The target is a bacteriophage protein from Pseudomonadota, and the binder is an antibody Fv. The site is made mostly of loops, with short helical stretches and a little strand, and includes the target's N-terminus.

Target sequence: MANRLYPKYKEALLGAGVNLATGTIKAQLVDTDAYTYADADQFLSAIPAGARIGAAVTLANKTVAGGTFDADDIAFTSVPAGSGSASAAEAIVIYRDTGTPGTSELIAIIDTATGLPITPNGGNVSVTWAAGGIFSL

Starting binder: VH: EVQLVQSGAEVKKPGESLKISCKGSGYTFTDFYIGWVRQMPGKGLEWMGIIFPAESHVRYSPSFQGQVTISADKSITTAYLQWSSLKASDTAMYYCARHLGRDVTAFGYWGQGTLVTVSS VL: DIVMTQTPLSSPVTLGQPASISCRSSQSLNLLSGQERLSWLQQRPGQPPRLLIYKVSNRASGVPDRFSGSGAGTDFTLKISRVEAEDVGVYYCMQGVLLPYTFGGGTKVEIK

In silico complex, binder last:
């Protein structure tokens, strides 16, 4: 899966109901063998907990300029070794965190970041975003 | 040996409820998705949805969302497909199937099927 | 939804001769780097489906080597090098890349 905005998030943007520059935006490592993408996916609850590998990381110094969203590079710390269907991280999901998966809006899925795919082993995973930003509209 | 054993054939009238079962054995039930597939008489295969039993996490085909309920009881390693009110158009063969493996979404293991007949 | 179109709808074949079944998807299945989750199922008369091929070209356990899969992107093929009497049935392609999972309409293989 290349980098892709969730269609339900694009609908929210066109309806003028969301703001990427404010609020808590997180990145989550995801095993896409355990999570099958659907265009209809809207909230983090569409991704089973077993497909979410390790803790989500809050994006810092977010910017929105020229239709492009960007933020500081991130590190996922102490990423547990997977088991069963969650043994490798193939993608990063960007979402707006409300504290509840059922209301936390999915924004983008990214599988072209430097360092993917990985096989986590309890160590740290560093992610460097593309020079042109995380995603563009 | 991985096995999926389904409940027996059902003959029902329109408006009745029904819950059919799929018991998995020979593997760790909570580690793999179970899907349900409909085959109407003389027709092809239609994916209805999948469940991840460890979390009761269900994904439905849009064509079946709101029409059926998919559930699982992990204490008895059994998945279920359920209708609250059957229609004659629900007459079909229903298969449960498991993904082949953790990295493979192909359906590698199939139940024997449950024939559901709904007629006045 | 990804529409899967199979051709032919029916393939009558002389015993011992090859058969070839085509499956075309309405959009590319190459959505995860190099992992096209395209599978082929066989359904013999009166039986549940049986997995033949997964990830385009990998034979499932116990599947004879006369069955082979190939293809990429939107165009996929199942080949039977020498059709045997037990190969009579309906063959389906399936994509497992995006939900909803979708099947082709089926190809009936029969002995003429």
């Amino acid at each position: 899966m290349a980098n892709r905005l969730y269609p339900k998030y694009k609908e929210a943007l066109l309806g003028a109901g969301v703001n990427l520059a404010t609020g808590t935006i997180k990145a989550q490592l995801v095993d896409t063998d355990a999570y099958t993408y659907a265009d209809a996916d809207q909230f983090l609850s569409a991704i089973p907990a077993g497909a979410r590998i390790g803790a989500a990381v809050t994006l810092a110094n977010k910017t929105v300029a020229g239709g492009t969203f960007d933020a500081d590079d991130i590190a996922f710390t102490s990423v547990p070794a997977g088991s069963g269907s969650a043994s490798a991280a193939e993608a990063i999901v960007i979402y707006r965190d409300t504290g509840t998966p059922g209301t936390s809006e999915l924004i983008a899925i990214i599988d072209t970041a430097t360092g993917l795919p990985i096989t986590p082993n309890g160590g740290n995973v560093s992610v460097t975003w593309a020079a042109g930003g995380i995603f563009s509209l | 040996e991985v096995q999926l054993v389904q409940s027996g054939a059902e003959v029902k009238k329109p408006g009745e409820s029904l819950k059919i079962s799929c018991k998995g054995s020979g593997y760790t039930f909570t580690d793999f998705y179970i899907g349900w597939v409909r085959q109407m008489p003389g027709k092809g295969l239609e994916w209805m949805g999948i469940i991840f039993p460890a979390e009761s996490h269900v994904r439905y085909s849009p064509s079946f969302q709101g029409q059926v309920t998919i559930s699982a009881d992990k204490s008895i390693t059994t998945a279920y497909l359920q209708w609250s009110s059957l229609k004659a158009s629900d007459t079909a063969m229903y298969y449960c199937a498991r993904h082949l493996g953790r990295d493979v979404t192909a359906f590698g293991y199939w139940g024997q099927g449950t024939l559901v007949t709904v007629s006045s | 939804d990804i529409v899967m179109t199979q051709t032919p709808l029916s393939s009558p074949v002389t015993l011992g001769q090859p058969a070839s079944i085509s499956c075309r998807s309405s959009q590319s299945l190459n959505l995860l780097s190099g992992q096209e989750r395209l599978s082929w199922l066989q359904q013999r008369p009166g039986q549940p489906p049986r997995l033949l091929i997964y990830k385009v070209s990998n034979r499932a356990s116990g599947v004879p080597d006369r069955f082979s899969g190939s293809g990429a992107g939107t165009d996929f093929t199942l080949k039977i090098s020498r059709v045997e009497a037990e190969d009579v049935g309906v063959y389906y392609c399936m994509q497992g890349v995006l939900l909803p999972y979708t099947f082709g309409g089926g190809t009936k293989v029969e002995i003429k």

Nothing here is measured experimentally: structures and binding effects alike are computational predictions. H: and L: mark the binder's heavy and light chains, and residues without a prefix belong to the target. Numbering runs sequentially along each chain. Each candidate is built on, and compared with, the best design so far, called the incumbent.

## Candidate 1

Would H:R59G/L:S33G disrupt binding to the target?

Result: Yes, predicted binding is weaker, and the starting design stays.

In CDR-H2, H:R59 forms a salt bridge with D41 and hydrogen-bonds to the backbone of T36 and A46, while L:S33 in CDR-L1 only grazes M1. Glycine has no side chain to do the arginine's work. That loss is the likelier cause, but the mutations come together and the variant cannot be placed reliably on the target.

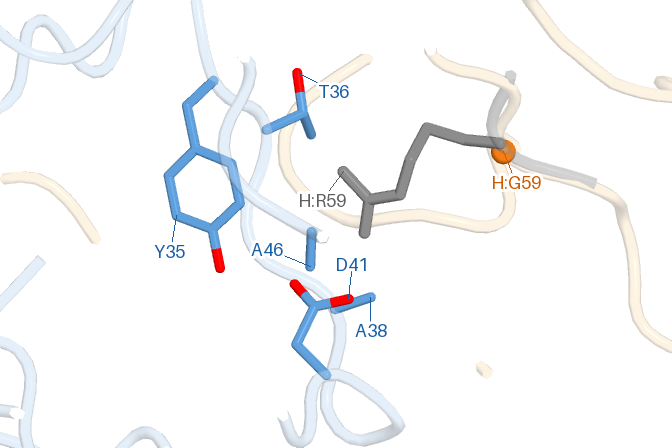
H:R59G laid onto the earlier design's pose, with the old side chain in gray, the new residue in orange, and target residues Y35, T36, A38, D41 and A46 in blue. These views use one predicted model apiece and draw its polar contacts as dashes; the description keeps to bonds found in a majority of the models.

## Candidate 2

If H:E55D goes into the binder, is the complex more or less stable?

Result: Less stable in the prediction, so the glutamate is kept.

H:E55, in CDR-H2, rests against P48 and A49 and hydrogen-bonds to the backbone of A49 and G50. Aspartate keeps the charge but is one carbon shorter. Its contacts are uncertain, though it plausibly falls short of those backbone groups.

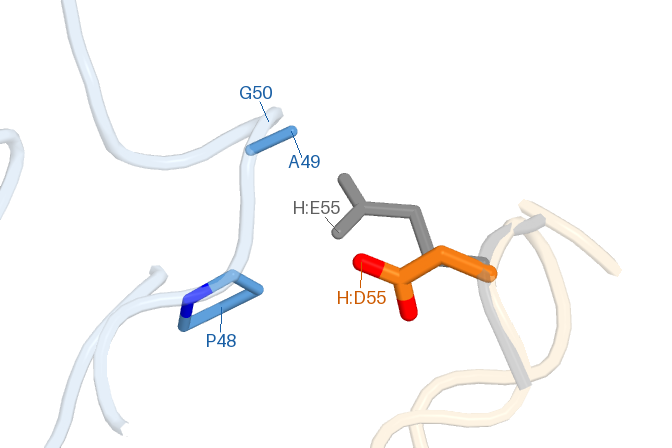
H:E55D beside target residues P48, A49 and G50.

## Candidate 3

What happens to binding in the L:L98M variant?

Result: It is predicted to rise sharply, and this becomes the incumbent.

Leucine and methionine both lie against Y37 from this CDR-L3 position, and elsewhere L:L32 gains contact with T32. The longer, unbranched methionine may adapt better to the aromatic ring, although so modest a change in contacts does not explain the size of the gain.

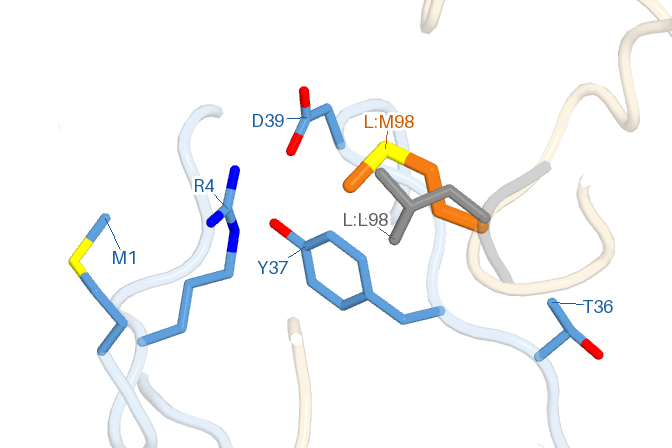
L:L98M with target residues R4, T36, Y37 and D39.

## Candidate 4

Could you say whether H:D103Y/L:L99A is favourable for binding?

Result: It is computed to be strongly unfavourable, and neither mutation is kept.

In the incumbent, H:D103 of CDR-H3 touches D33. L:L99 of CDR-L3 sits against T36 and A38, its backbone hydrogen-bonded to that of Y37. No dependable binding geometry emerges for the variant. Alanine may remove packing that supports the backbone pairing, tyrosine may crowd its neighbours, or both.

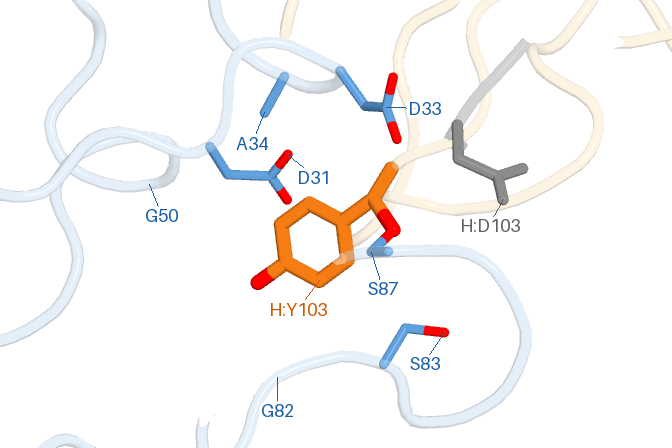
H:D103Y among target residues including D31, D33, A34 and S83.

## Candidate 5

Is H:Y33M/L:M98Y expected to increase affinity?

Result: No, a decrease is expected, and the incumbent stands.

In CDR-H1, methionine preserves the packing of H:Y33 against A34 but, lacking a hydroxyl, loses the hydrogen bond to its backbone. L:Y98 still meets Y37. Elsewhere H:F52 gains contact with P48, H:H57 with the S45 backbone and L:Q35 with E90, while H:D103 leaves D33. The added contacts apparently do not compensate, and either mutation could be responsible.

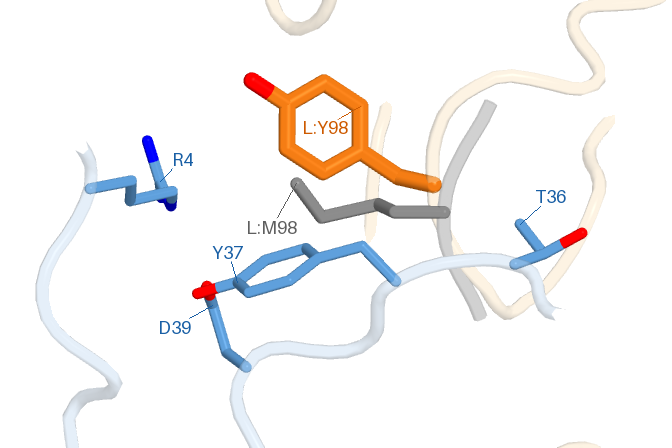
L:M98Y with target residues R4, T36, Y37 and D39.

## Candidate 6

Would L:R37K/L:L99I disrupt binding?

Result: No, predicted binding looks about the same, and the incumbent is retained.

In CDR-L1, lysine reproduces the arginine's salt bridge with D33 and hydrogen bond to the T32 backbone. Isoleucine likewise keeps the leucine's packing on T36 and A38 and its backbone bond with Y37. Conserving charge and hydrophobic bulk seems sufficient here, even though H:R59 loses its bond to A46 and L:L32 its contact with T32.

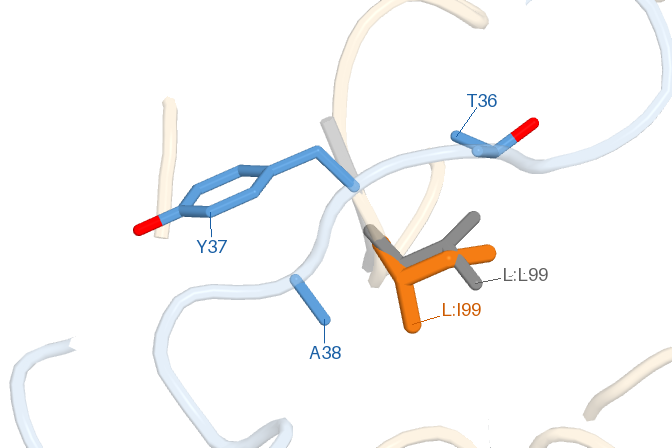
L:L99I beside target residues T36, Y37 and A38.

## Candidate 7

With L:L31F/L:S33K in the binder, is the complex more or less stable?

Result: More stable, as modelled, and both mutations are carried forward.

In the incumbent, L:L31 of CDR-L1 only brushes M1, A2 and R4. Phenylalanine packs against M1, R4 and Y37 and makes a backbone-to-backbone hydrogen bond with M1. L:K33 bonds to D111 through its backbone, just as the serine does. The contacts suggest that the larger ring fills space left open by leucine, though a contribution from lysine near the acidic D111 cannot be excluded.

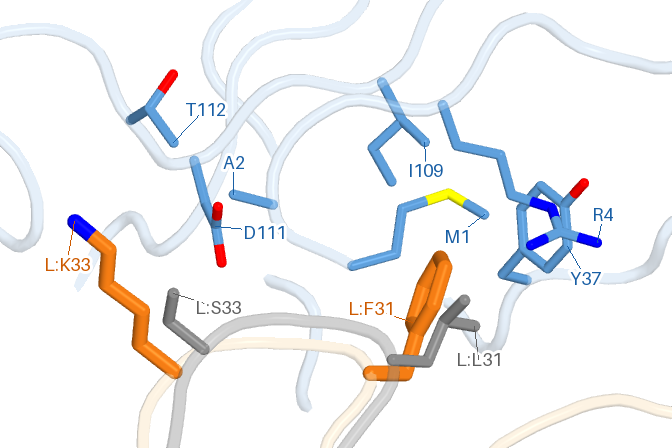
L:L31F/L:S33K with target residues including M1, R4, Y37 and D111.

## Candidate 8

What happens to binding with H:R59M/H:R102V?

Result: It is predicted to fall steeply, so both arginines stay.

Methionine offers much of the length of H:R59, but neither the charge for D41 nor the hydrogen-bond donors for the T36 and A46 backbone. In CDR-H3, valine cannot replace the hydrogen bond from H:R102 to S83. The variant has no trustworthy pose. Together with candidate 1, this suggests that H:R59 matters, although neither changes it alone.

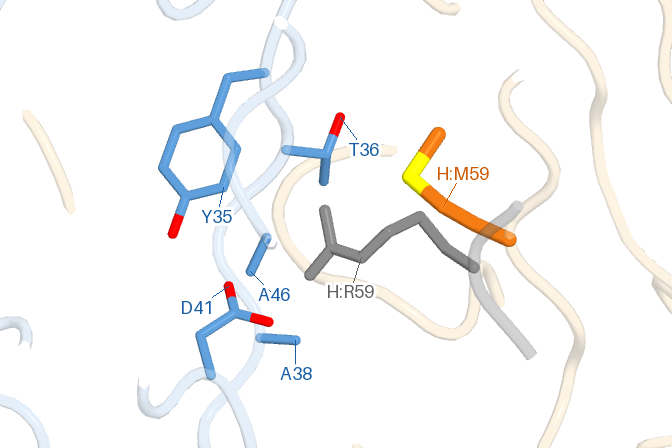
H:R59M with target residues Y35, T36, A38, D41 and A46.

## Candidate 9

Would you call L:K33H a favourable change for binding?

Result: It is predicted to be neutral, and lysine remains.

Histidine packs against D111, where lysine has a backbone hydrogen bond. One contact may simply offset the other, and a full positive charge does not appear essential here.

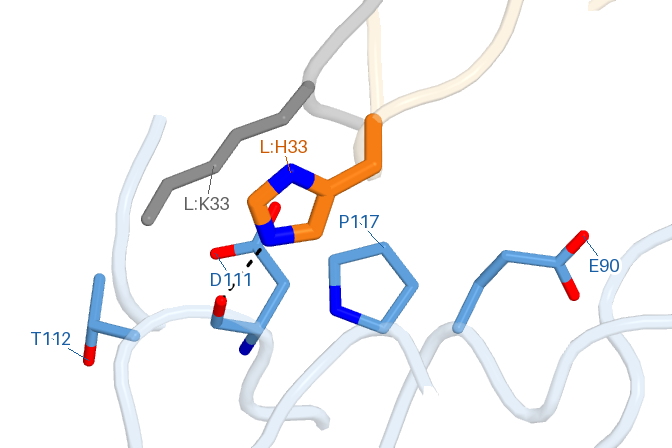
L:K33H near target residues E90, D111, T112 and P117.

## Candidate 10

Should we expect L:L32Y to raise affinity?

Result: No, a decrease is expected, and leucine is kept.

L:L32, in CDR-L1, lies against both T32 and D111. Tyrosine holds on to T32 and adds a hydrogen bond to the Y37 backbone, but gives up D111. A new hydrogen bond need not be a net gain, since its partners must first shed water, and the compact leucine probably fits this space better.

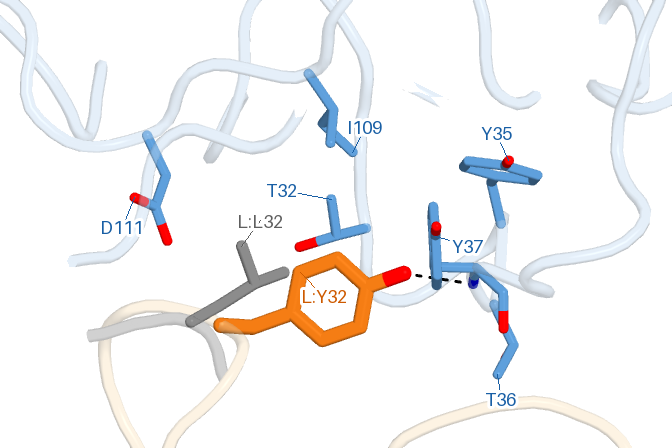
L:L32Y among target residues including T32, Y37, I109 and D111.

## Candidate 11

Would H:H57W disrupt binding to the target?

Result: Yes, severely in the prediction, and the incumbent is unchanged.

H:H57, in CDR-H2, hydrogen-bonds to the A46 backbone and nestles against A46 and P48. Tryptophan can also donate a hydrogen bond, but from a much larger ring system. Crowding is a reasonable guess, with no reliable structure of the variant complex to confirm it.

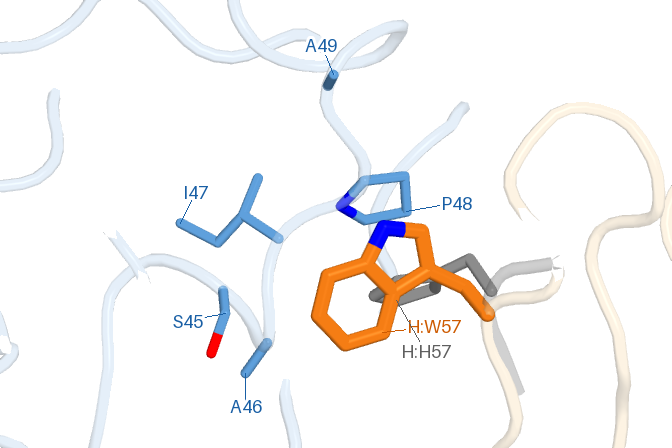
H:H57W beside target residues S45 through A49.

## Candidate 12

If L:R37K/L:G96T is introduced, does the complex become more or less stable?

Result: It is computed to be more stable, and the pair joins the incumbent.

Lysine again preserves the bonds to D33 and the T32 backbone. In CDR-L3, threonine makes only glancing contact with T36, as glycine does, but L:Y101 now packs against T36. Threonine restricts the backbone more than glycine and may steady the loop. Candidate 6, which contains L:R37K and is neutral, hints that L:G96T matters more, but no variant isolates it.

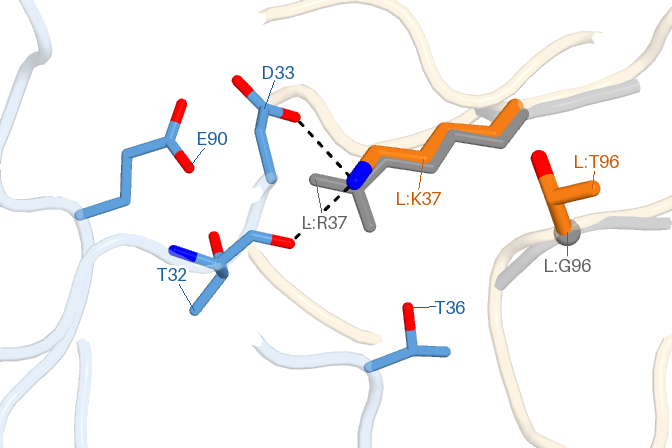
L:R37K/L:G96T with target residues T32, D33, T36 and E90.

## Candidate 13

What does H:H57I do to binding?

Result: Predicted binding goes down, so histidine stays.

Isoleucine still touches P48 but loses both the packing and the hydrogen bond at A46. H:R59 also loses its bond to A46, while H:F52 gains contact with P48. Taken with the tryptophan variant, this suggests that the position needs both modest size and a hydrogen-bonding group.

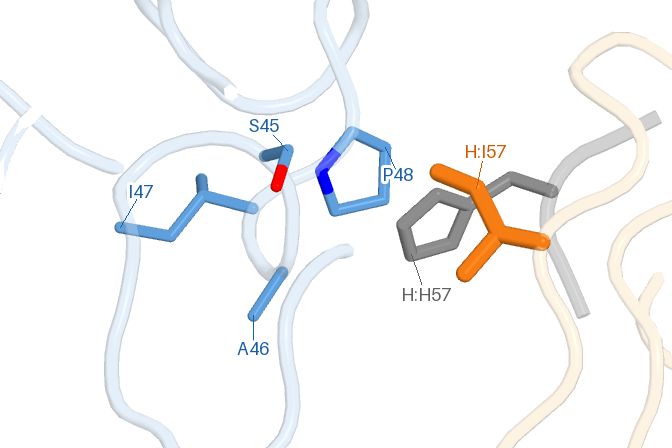
H:H57I beside target residues S45, A46, I47 and P48.

## Candidate 14

Is L:L99D a favourable change for binding the target?

Result: No, it is predicted to be highly unfavourable and is not kept.

In the incumbent, L:L99 rests on T36 and pairs its backbone with Y37. Where the variant would sit is unclear, but aspartate would bring a charge, costly to bury, to a spot occupied by a nonpolar side chain. A need for hydrophobic bulk also fits the paired mutations here, in which isoleucine is tolerated and alanine accompanies a large loss.

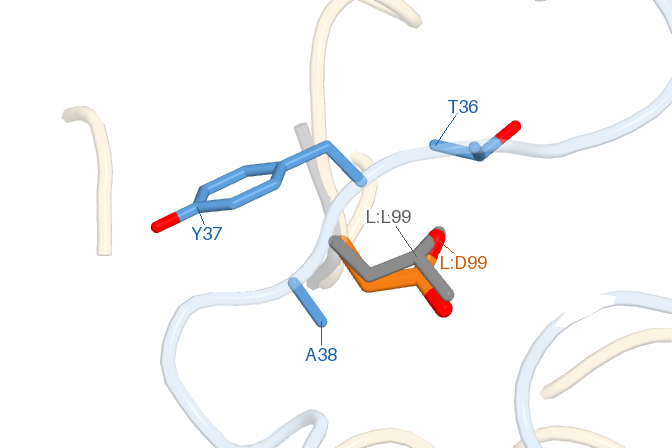
L:L99D beside target residues T36, Y37 and A38.

## What the predictions favour

The best design of the series is candidate 12, which carries L:L31F/L:S33K/L:R37K/L:G96T/L:L98M. It is predicted to bind far better than the start, and its interface is modelled with confidence.

Final binder: VH: EVQLVQSGAEVKKPGESLKISCKGSGYTFTDFYIGWVRQMPGKGLEWMGIIFPAESHVRYSPSFQGQVTISADKSITTAYLQWSSLKASDTAMYYCARHLGRDVTAFGYWGQGTLVTVSS VL: DIVMTQTPLSSPVTLGQPASISCRSSQSLNFLKGQEKLSWLQQRPGQPPRLLIYKVSNRASGVPDRFSGSGAGTDFTLKISRVEAEDVGVYYCMQTVMLPYTFGGGTKVEIK

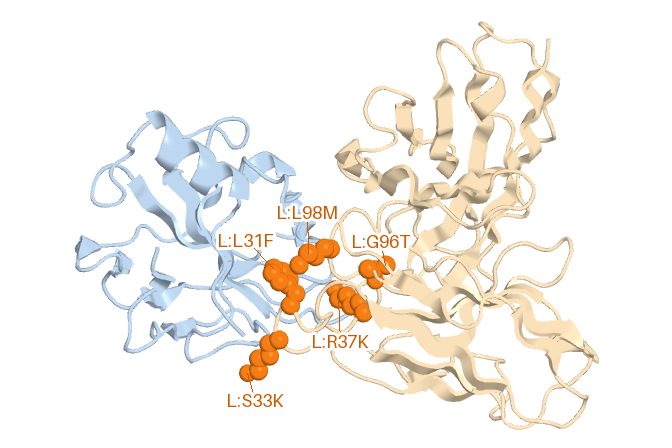
The whole final complex, with the target in pale blue, the binder in pale orange, and side chains that differ from the start as orange spheres.

On the heavy chain, the predictions favour polar side chains sized to reach the target's exposed backbone: H:Y33 for A34, H:E55 for A49 and G50, H:H57 for A46, and H:R59 for T36 and A46, with its charge paired to D41. The evidence is most direct for H:E55 and H:H57, which are each mutated alone.

On the light chain, they favour close packing around T32, T36 and Y37. The flexible L:M98 has the clearest support, alongside the aromatic L:F31, the compact L:L32, and leucine or isoleucine at L:99. Either lysine or arginine at L:37 supplies a positive partner for D33. L:T96 is favoured in combination with L:K37, and L:33 accepts lysine or histidine.

The predictions argue against shortening H:E55, making H:H57 bulky or purely nonpolar, stripping the polar groups from H:R59, enlarging L:L32 to tyrosine, and placing a very small or acidic side chain at L:99.